# Side-chain replacements in a minibinder against a TetR/AcrR family regulator

The target was a TetR/AcrR family transcriptional regulator from Catenibacterium.

Target sequence: MDVNKKTQRNRFTRMCIGEAIVELMKRDSLDKITVSQIAKKAGISRMTYYHYYDSKVNAIEDYLREIIIQYLTEHKKRPKGERFMEYSHILFSIEFFDQYATFFIIMERQGLYSVLVNAVNHFMVELYSDHKDMIYRAYYYAGALLNTFINWEKTGKLVPAQEVAKMISESAPKMP

Starting minibinder sequence: MKKLIKKVQKFLASKGYTFIYKDNKVTVYDKDGNEVAGPMEAKNKEQLKLFVKYLLKFLFGIRL

Computed backbone of the complex, before any changes:
Amino acid sequence: MDVNKKTQRNRFTRMCIGEAIVELMKRDSLDKITVSQIAKKAGISRMTYYHYYDSKVNAIEDYLREIIIQYLTEHKKRPKGERFMEYSHILFSIEFFDQYATFFIIMERQGLYSVLVNAVNHFMVELYSDHKDMIYRAYYYAGALLNTFINWEKTGKLVPAQEVAKMISESAPKMP
Amino acid sequence: MKKLIKKVQKFLASKGYTFIYKDNKVTVYDKDGNEVAGPMEAKNKEQLKLFVKYLLKFLFGIRL
Repeated sequence: MDVNKKTQRNRFTRMCIGEAIVELMKRDSLDKITVSQIAKKAGISRMTYYHYYDSKVNAIEDYLREIIIQYLTEHKKRPKGERFMEYSHILFSIEFFDQYATFFIIMERQGLYSVLVNAVNHFMVELYSDHKDMIYRAYYYAGALLNTFINWEKTGKLVPAQEVAKMISESAPKMP
Repeated sequence: MKKLIKKVQKFLASKGYTFIYKDNKVTVYDKDGNEVAGPMEAKNKEQLKLFVKYLLKFLFGIRL
């Protein structure tokens, strides 16, 4: 059996679970959503759900991780030498995460913003592991990026993504 | 529901994927016959639309 093909099938199932949770969260708080509702919405058994997760927050964390994997896959298609904090990459990032806007807004609304903060900070630690003298600049940038993106989405995207990306790039700290 | 199934099957076939709807379950195979999605339950049009939405996003990055 091809290990990569088995892993991809599992990734799709986990993605469906996360999408089901996000869809249910449009109308109910996470605390009120049952595993039975999630399993039914995702088209799986409760046993399949419990095979992957022991809590709903863990399922959401895994869904966010999958979004980040898809982001990094698209990142690899970007021109060699493009920097994370330059305009063109920031615009790409804004446009990529915009397709998950509902998820991010719901996370903030339902008191799960710390999950987003932890994920972004973890990403920055990994990205700058060879430049530890820059880690506080990375945290500063990560916080500014997340807060700016969330509020751009919440206020109805009143300016185009290009304008937001320009503002972020002009305010970004000097990073390697 | 049958119209949606046929539309999805035609689109996926054009991309080298086989979409099977049987016994209220959906399964998708690649051109080599490997399962890439499912089997997952889709008893009604709402469940099928959700599955298709996530399948297209997962395989192709298509937003619906």

All structures and outcomes described here were predicted by computation, and none was checked by experiment.

## The binder surface facing target K5 to F12

The first mutant, N34D+F58I, performed on a par with the starting design in silico. Position 34, in a binder loop, lay against target K5 as either asparagine or aspartate. In the binder's second helix, F58 had rested on target Q8, R11 and F12, whereas the smaller isoleucine kept F12 and exchanged the other two for M15. Binder V36 also gained contact with target Q8, and binder K57 with target E19. Gains and losses may have cancelled, and the starting design remained the current lead.

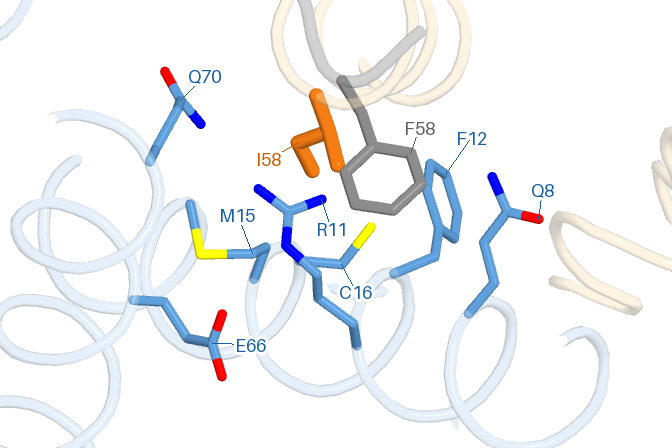
The F58I replacement near target Q8, R11, F12 and M15, with the old side chain in gray, the new one in orange and target residues in blue. Here and below, any dashes link polar atoms that lie close in one sampled model; only those that persist from model to model count as bonds in the text.

A37F+M40I was far inferior to the current lead by the score. Both original loop residues had touched target F12, and the methionine had extended to target T13 and C16. The mutant could not be placed reliably on the target. A bulky ring at 37 might have crowded the interface, and a branched side chain at 40 might have fallen short of it, but the pair did not separate these possibilities.

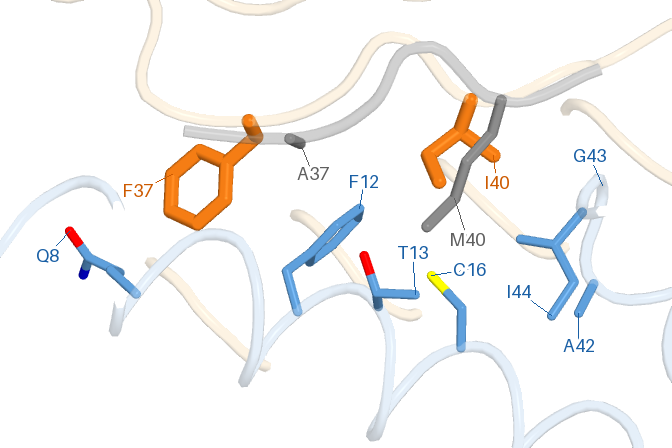
A37F+M40I beside target F12, T13, C16 and G43.

G38Y underperformed the current lead in silico. This loop glycine had only grazed target R9 and F12, and with tyrosine the complex had no dependable arrangement. Glycine permits close approach and unusual backbone angles, either of which a large ring could have compromised.

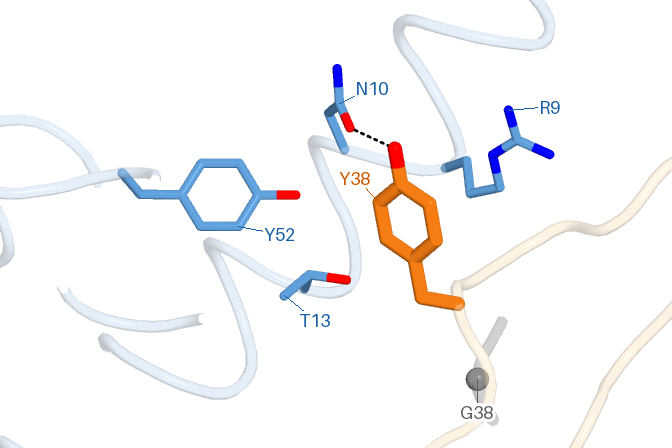
G38Y with target R9, N10, T13 and Y52.

Tested alone, N34D left the score essentially unchanged. The aspartate retained the asparagine's contact with target K5 and added a salt bridge to it. Ion pairs with flexible lysines often contribute little when water competes for both charges, which may have been the case here. The replacement was not retained.

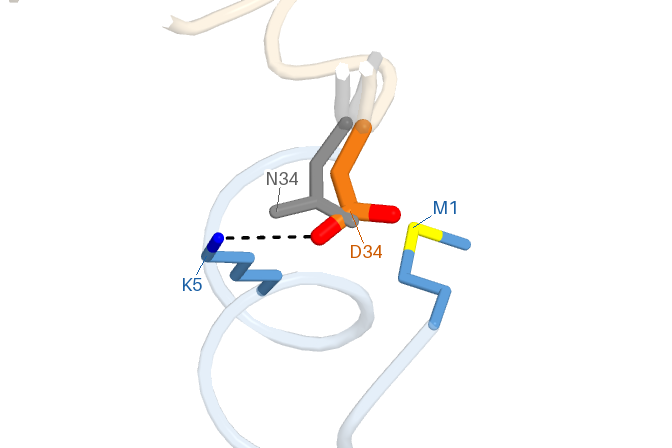
N34D next to target M1 and K5.

The mutant V36R+L55F proved inferior by the score. In the current lead, loop residue V36 had made only glancing contact with target Q8, R9 and F12, while L55 in the second helix had leaned on F12. The mutant's position on the target was uncertain, so neither the new charge nor the larger ring could be singled out.

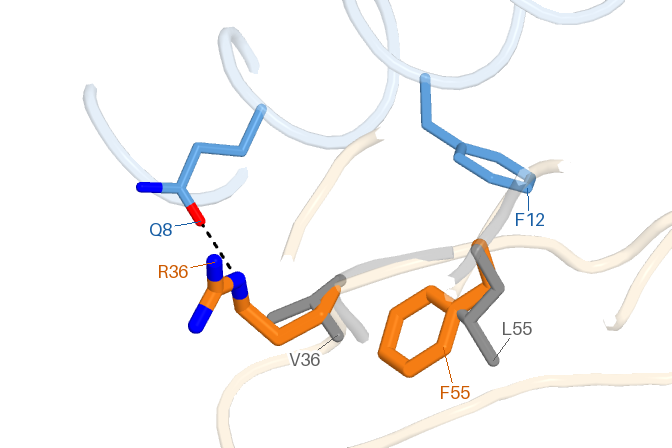
V36R+L55F near target Q8 and F12.

F58N underperformed the current lead in silico. It removed the ring that had covered target Q8, R11 and F12, and no well-defined complex was predicted. Since isoleucine had been tolerated here alongside N34D, the position appeared to need a nonpolar side chain, though not necessarily an aromatic one.

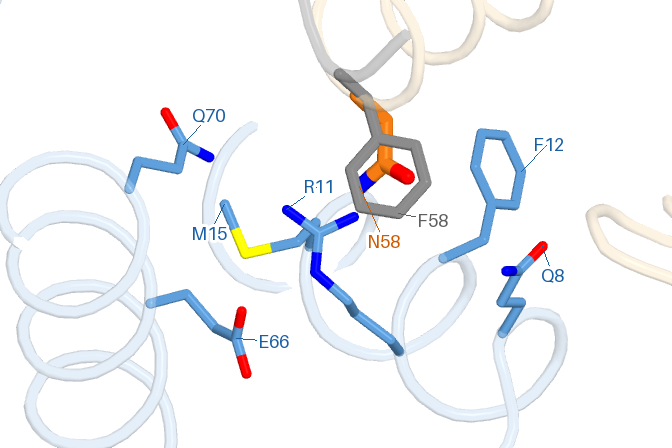
F58N among target Q8, R11, F12 and M15.

## Contacts spanning target R9, F12 and G43

E35D+E41W outperformed the starting design in silico and became the current lead. Binder E35 had scarcely reached target K5 and R9, whereas the shorter aspartate settled against R9 and formed a salt bridge with it. Neighbouring binder V36 gained contact with target Q8. At loop position 41, tryptophan preserved both the packing against target G43 and the hydrogen bond to it, which joined the two backbones and so required no particular side chain. A better-placed carboxylate or the added nonpolar surface could have supplied the benefit, but neither replacement was tested alone. Both were carried forward.

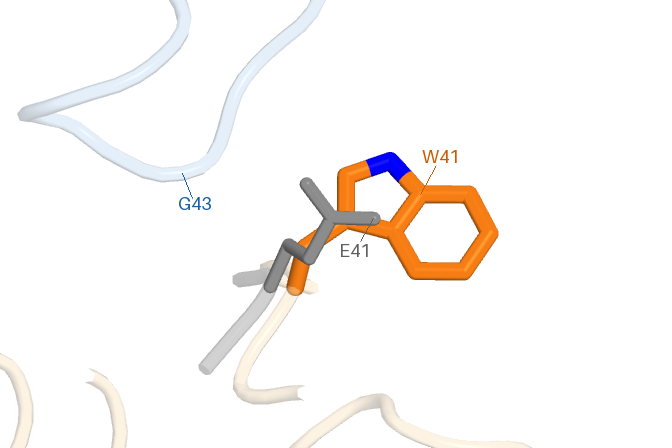
E41W alongside target G43.

A37S+Y54W underperformed the current lead by a wide margin in silico. Binder A37 had sat against target F12, and Y54, in the second helix, had spanned target F12, C16 and E19. No trustworthy placement emerged for the mutant, and this result alone could not assign the loss to either replacement.

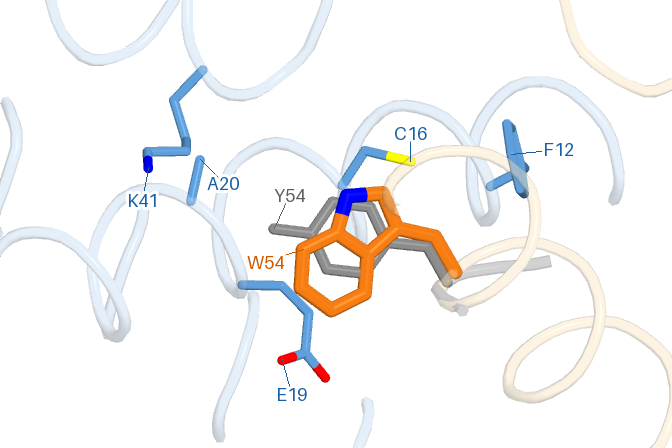
Y54W with target F12, C16, E19, A20 and K41.

The single replacement M40I was inferior by the score. In the current lead, the methionine had bridged F12, T13 and C16 on a target helix and G43 and I44 on a target loop. Isoleucine retained only G43. Because both side chains are hydrophobic, the loss probably reflected shape, with the long, flexible methionine reaching a surface that the shorter, β-branched isoleucine could not.

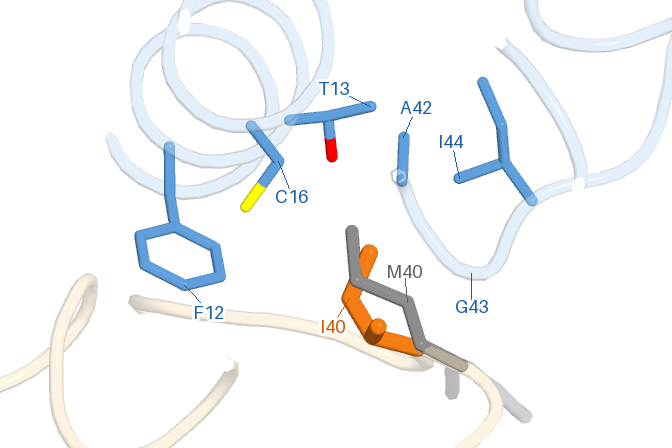
M40I amid target F12, T13, C16, G43 and I44.

The combination A37S+M40I was far inferior to the current lead by the score. It altered two loop residues that had contacted target F12, and the binding geometry could no longer be predicted with confidence. The decline exceeded that of M40I alone, suggesting that the serine carried a cost of its own.

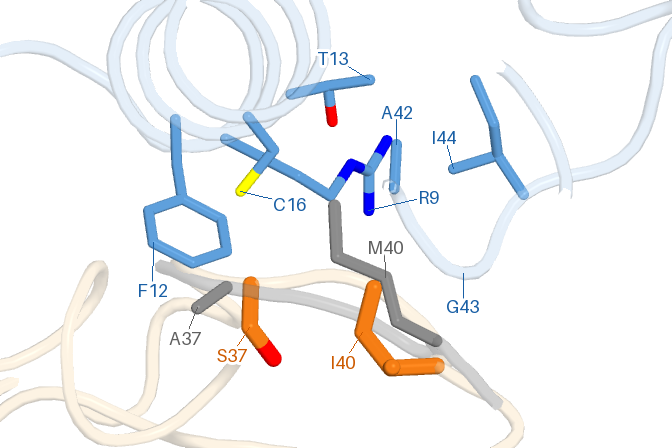
A37S+M40I, laid onto the earlier design's pose, with target R9, F12, T13, C16 and I44.

With L55K, the binder underperformed severely in silico. The leucine had contributed to the nonpolar face that the second helix presented to target F12, and the lysine mutant had no reliable docked position. A likely explanation was the cost of removing water from a charged group in such hydrophobic surroundings.

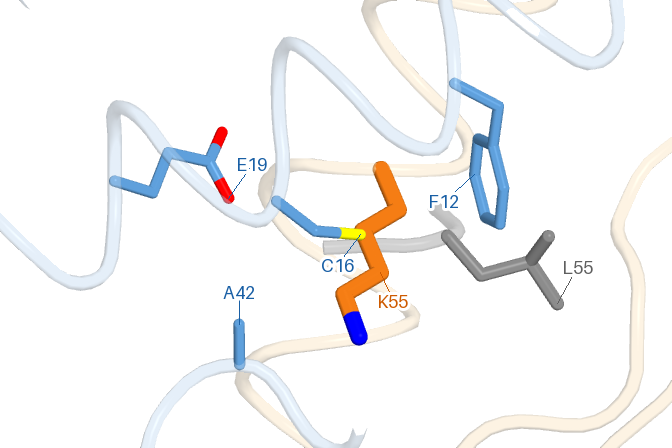
L55K near target F12, C16, E19 and A42.

By the score, V36T+M40I was greatly inferior to the current lead. Binder V36 had lain against target Q8, and M40 had linked the target's helix and loop, but the mutant's contacts could not be established. Threonine resembles valine in shape, with a hydroxyl in place of one methyl group. As the pair lost more than M40I alone, that added polarity may have been unfavourable, at least in this combination.

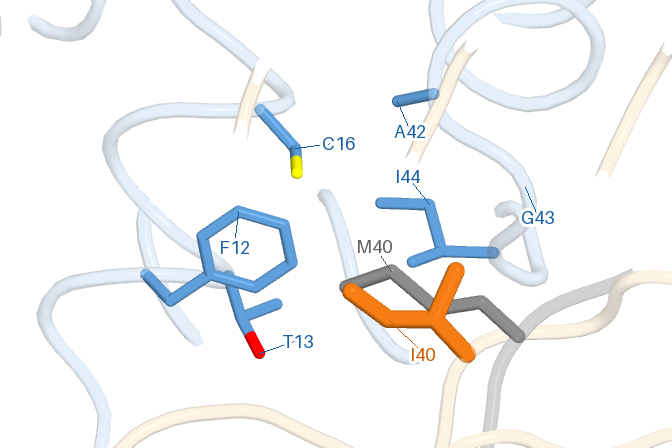
M40I facing target F12, T13, C16, A42, G43 and I44.

A37S by itself heavily underperformed the current lead in silico. The alanine's methyl group had pressed against target F12, and the addition of a single oxygen left the complex poorly defined. The hydroxyl may have entered a tight, nonpolar space without a hydrogen-bonding partner. Whatever the mechanism, this replacement was sufficient for a large loss and could have accounted for both earlier mutants that contained it.

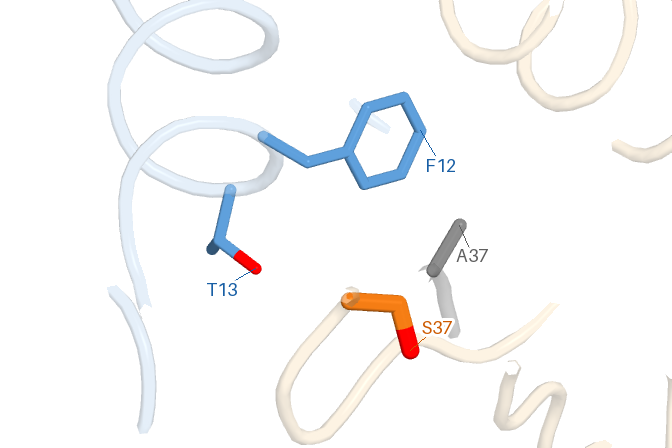
A37S beside target F12 and T13.

## The binder's second helix and its flanking loops

F58R was far inferior to the current lead by the score. The phenylalanine had contacted target Q8, R11, F12 and M15, whereas the arginine mutant could not be positioned with any certainty. Arginine would have brought a positive charge close to target R11 while removing a nonpolar partner for F12. Together with the isoleucine and asparagine results, this supported a preference for hydrophobic side chains at 58.

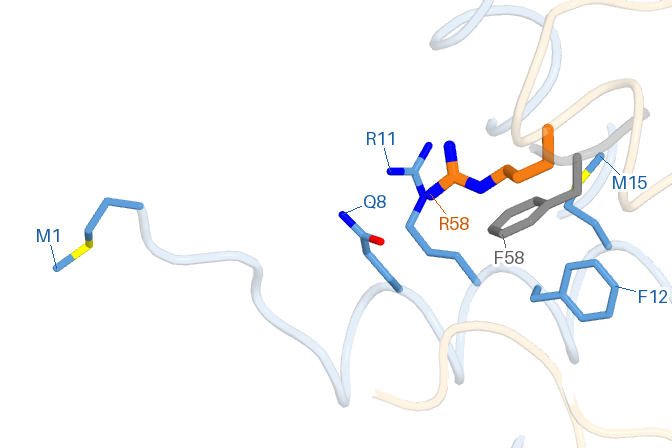
F58R among target Q8, R11, F12 and M15.

Y54W on its own outperformed the current lead by a large margin in silico. The tryptophan kept the tyrosine's contacts with target F12, C16 and E19 and extended to target A20 and K41. Its larger ring system appeared to fill the space between two target helices more completely. The same replacement had been part of a large loss when paired with A37S, which showed how a damaging partner could conceal a favourable change. Y54W was carried forward with E35D+E41W in the current lead.

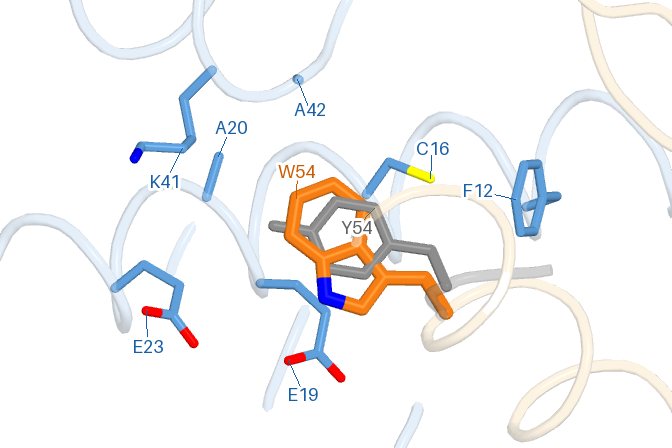
Y54W with target F12, C16, E19, A20, E23 and K41.

F51D+W54Q underperformed this new lead drastically in silico. In the second helix, F51 had rested on target F12, which the aspartate hardly reached, and glutamine at 54 kept only F12 of the tryptophan's partners. The binder also shifted. Its D35 met target N10, and backbone hydrogen bonds formed from D35 to target N10 and from V36 to target F12. Meanwhile, binder N34, D35 and M40 lost their packing on target K5, R9 and I44, respectively. The new bonds apparently did not make up for the loss of two aromatic side chains, although the share of each replacement remained unresolved.

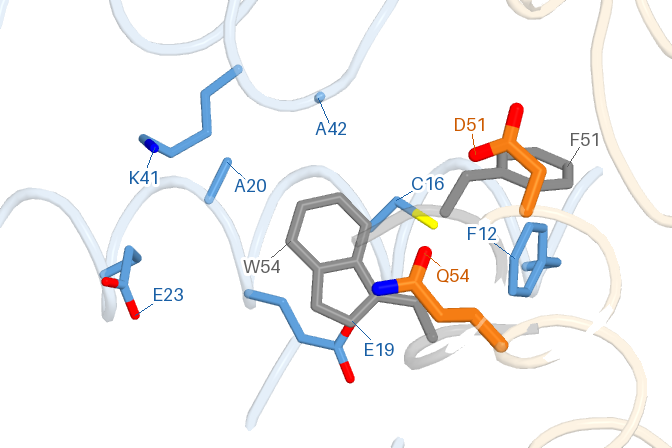
F51D+W54Q near target F12, C16, E19, A20 and K41.

W54K was inferior to the current lead by the score. The lysine still touched target F12 and formed a salt bridge with target E19, but it gave up the tryptophan's contacts with C16, A20 and K41. The binder again moved, with D35 and A37 hydrogen-bonding through their backbones to target N10. In the process, D35 lost its packing and salt bridge with target R9, and N34 left target K5. Broad aromatic coverage thus seemed more valuable at 54 than a complementary charge.

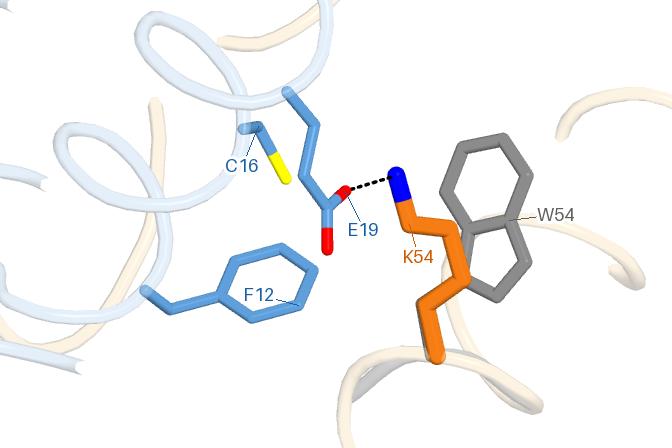
W54K, with the old binder laid onto the new pose, beside target F12, C16 and E19.

The mutant A37I+L55D sharply underperformed the current lead in silico. Both original residues had bordered target F12, and no credible arrangement was obtained once they were replaced. A charge at 55 could have been harmful, as lysine had suggested, and isoleucine may have been too large for the alanine's site. Neither replacement was examined separately.

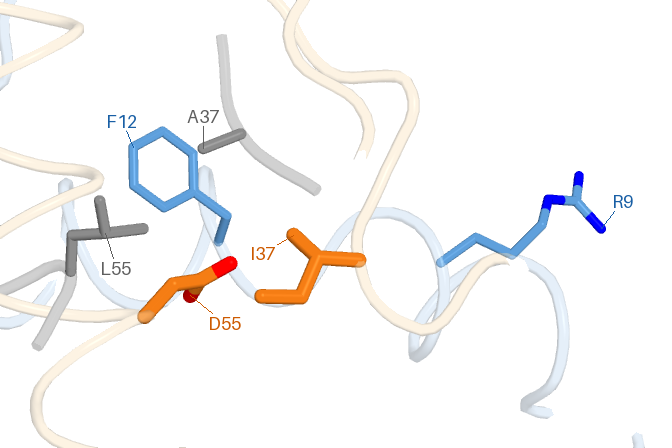
A37I+L55D with target R9 and F12.

V36R+L64R was inferior to the current lead by the score. Where valine had packed against target Q8, arginine only brushed Q8, R9 and F12, and binder F58 lost its own contact with Q8. Position 64, at the binder's C-terminus, had no consistent target contact as either leucine or arginine. Looser packing around target Q8 was a plausible cause, but an effect of L64R on the binder itself could not be excluded.

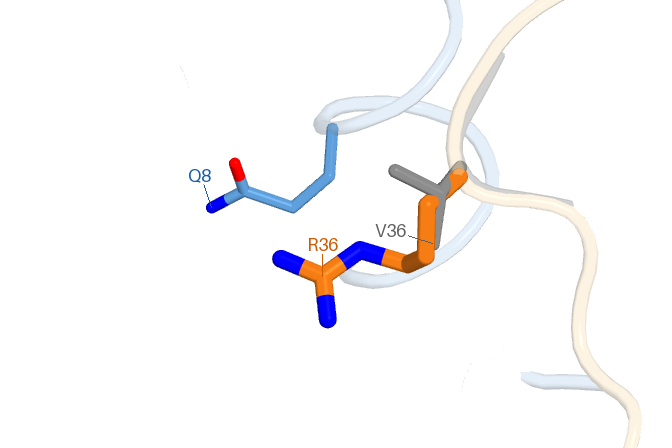
V36R next to target Q8.

## The interface as a whole

The best design overall was E35D+E41W+Y54W. It far outperformed the starting design in silico, and its interface was predicted with confidence.

Final minibinder sequence: MKKLIKKVQKFLASKGYTFIYKDNKVTVYDKDGNDVAGPMWAKNKEQLKLFVKWLLKFLFGIRL

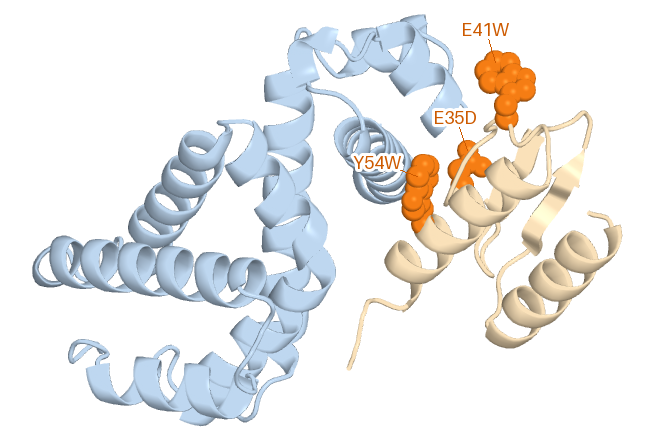
The whole final complex, with the target in pale blue, the binder in pale orange and the side chains that differ from the start as orange spheres.

The predictions favoured a binder that surrounded target F12 with nonpolar side chains, supplied by A37 and M40 in the loop and by F51, W54, L55 and F58 in the second helix. Tryptophan was the best residue tried at 54, where it reached from target F12 to A20 and K41. Alanine was preferred at 37, and the long methionine was preferred to isoleucine at 40. Position 58 accepted phenylalanine or isoleucine, and no mutant that replaced L55 matched its parent. The case for phenylalanine at 51 was less direct, since it was replaced only in a pair.

Around this core, the favoured design paired binder D35 with target R9 and laid W41 over target G43, I44 and S45, keeping the backbone hydrogen bond to G43. These two replacements were supported only jointly. Binder K57 formed a salt bridge with target E19 but was never varied, and position 34 accepted asparagine or aspartate. Glycine at 38 and, on the evidence of paired replacements, valine at 36 were best left in place.

The predictions argued against polar or charged residues around target F12, most clearly serine at 37, lysine at 54 or 55, and asparagine or arginine at 58, and also against a bulky tyrosine at 38. They favoured close-fitting hydrophobic coverage of this patch over salt bridges or hydrogen bonds gained at its expense.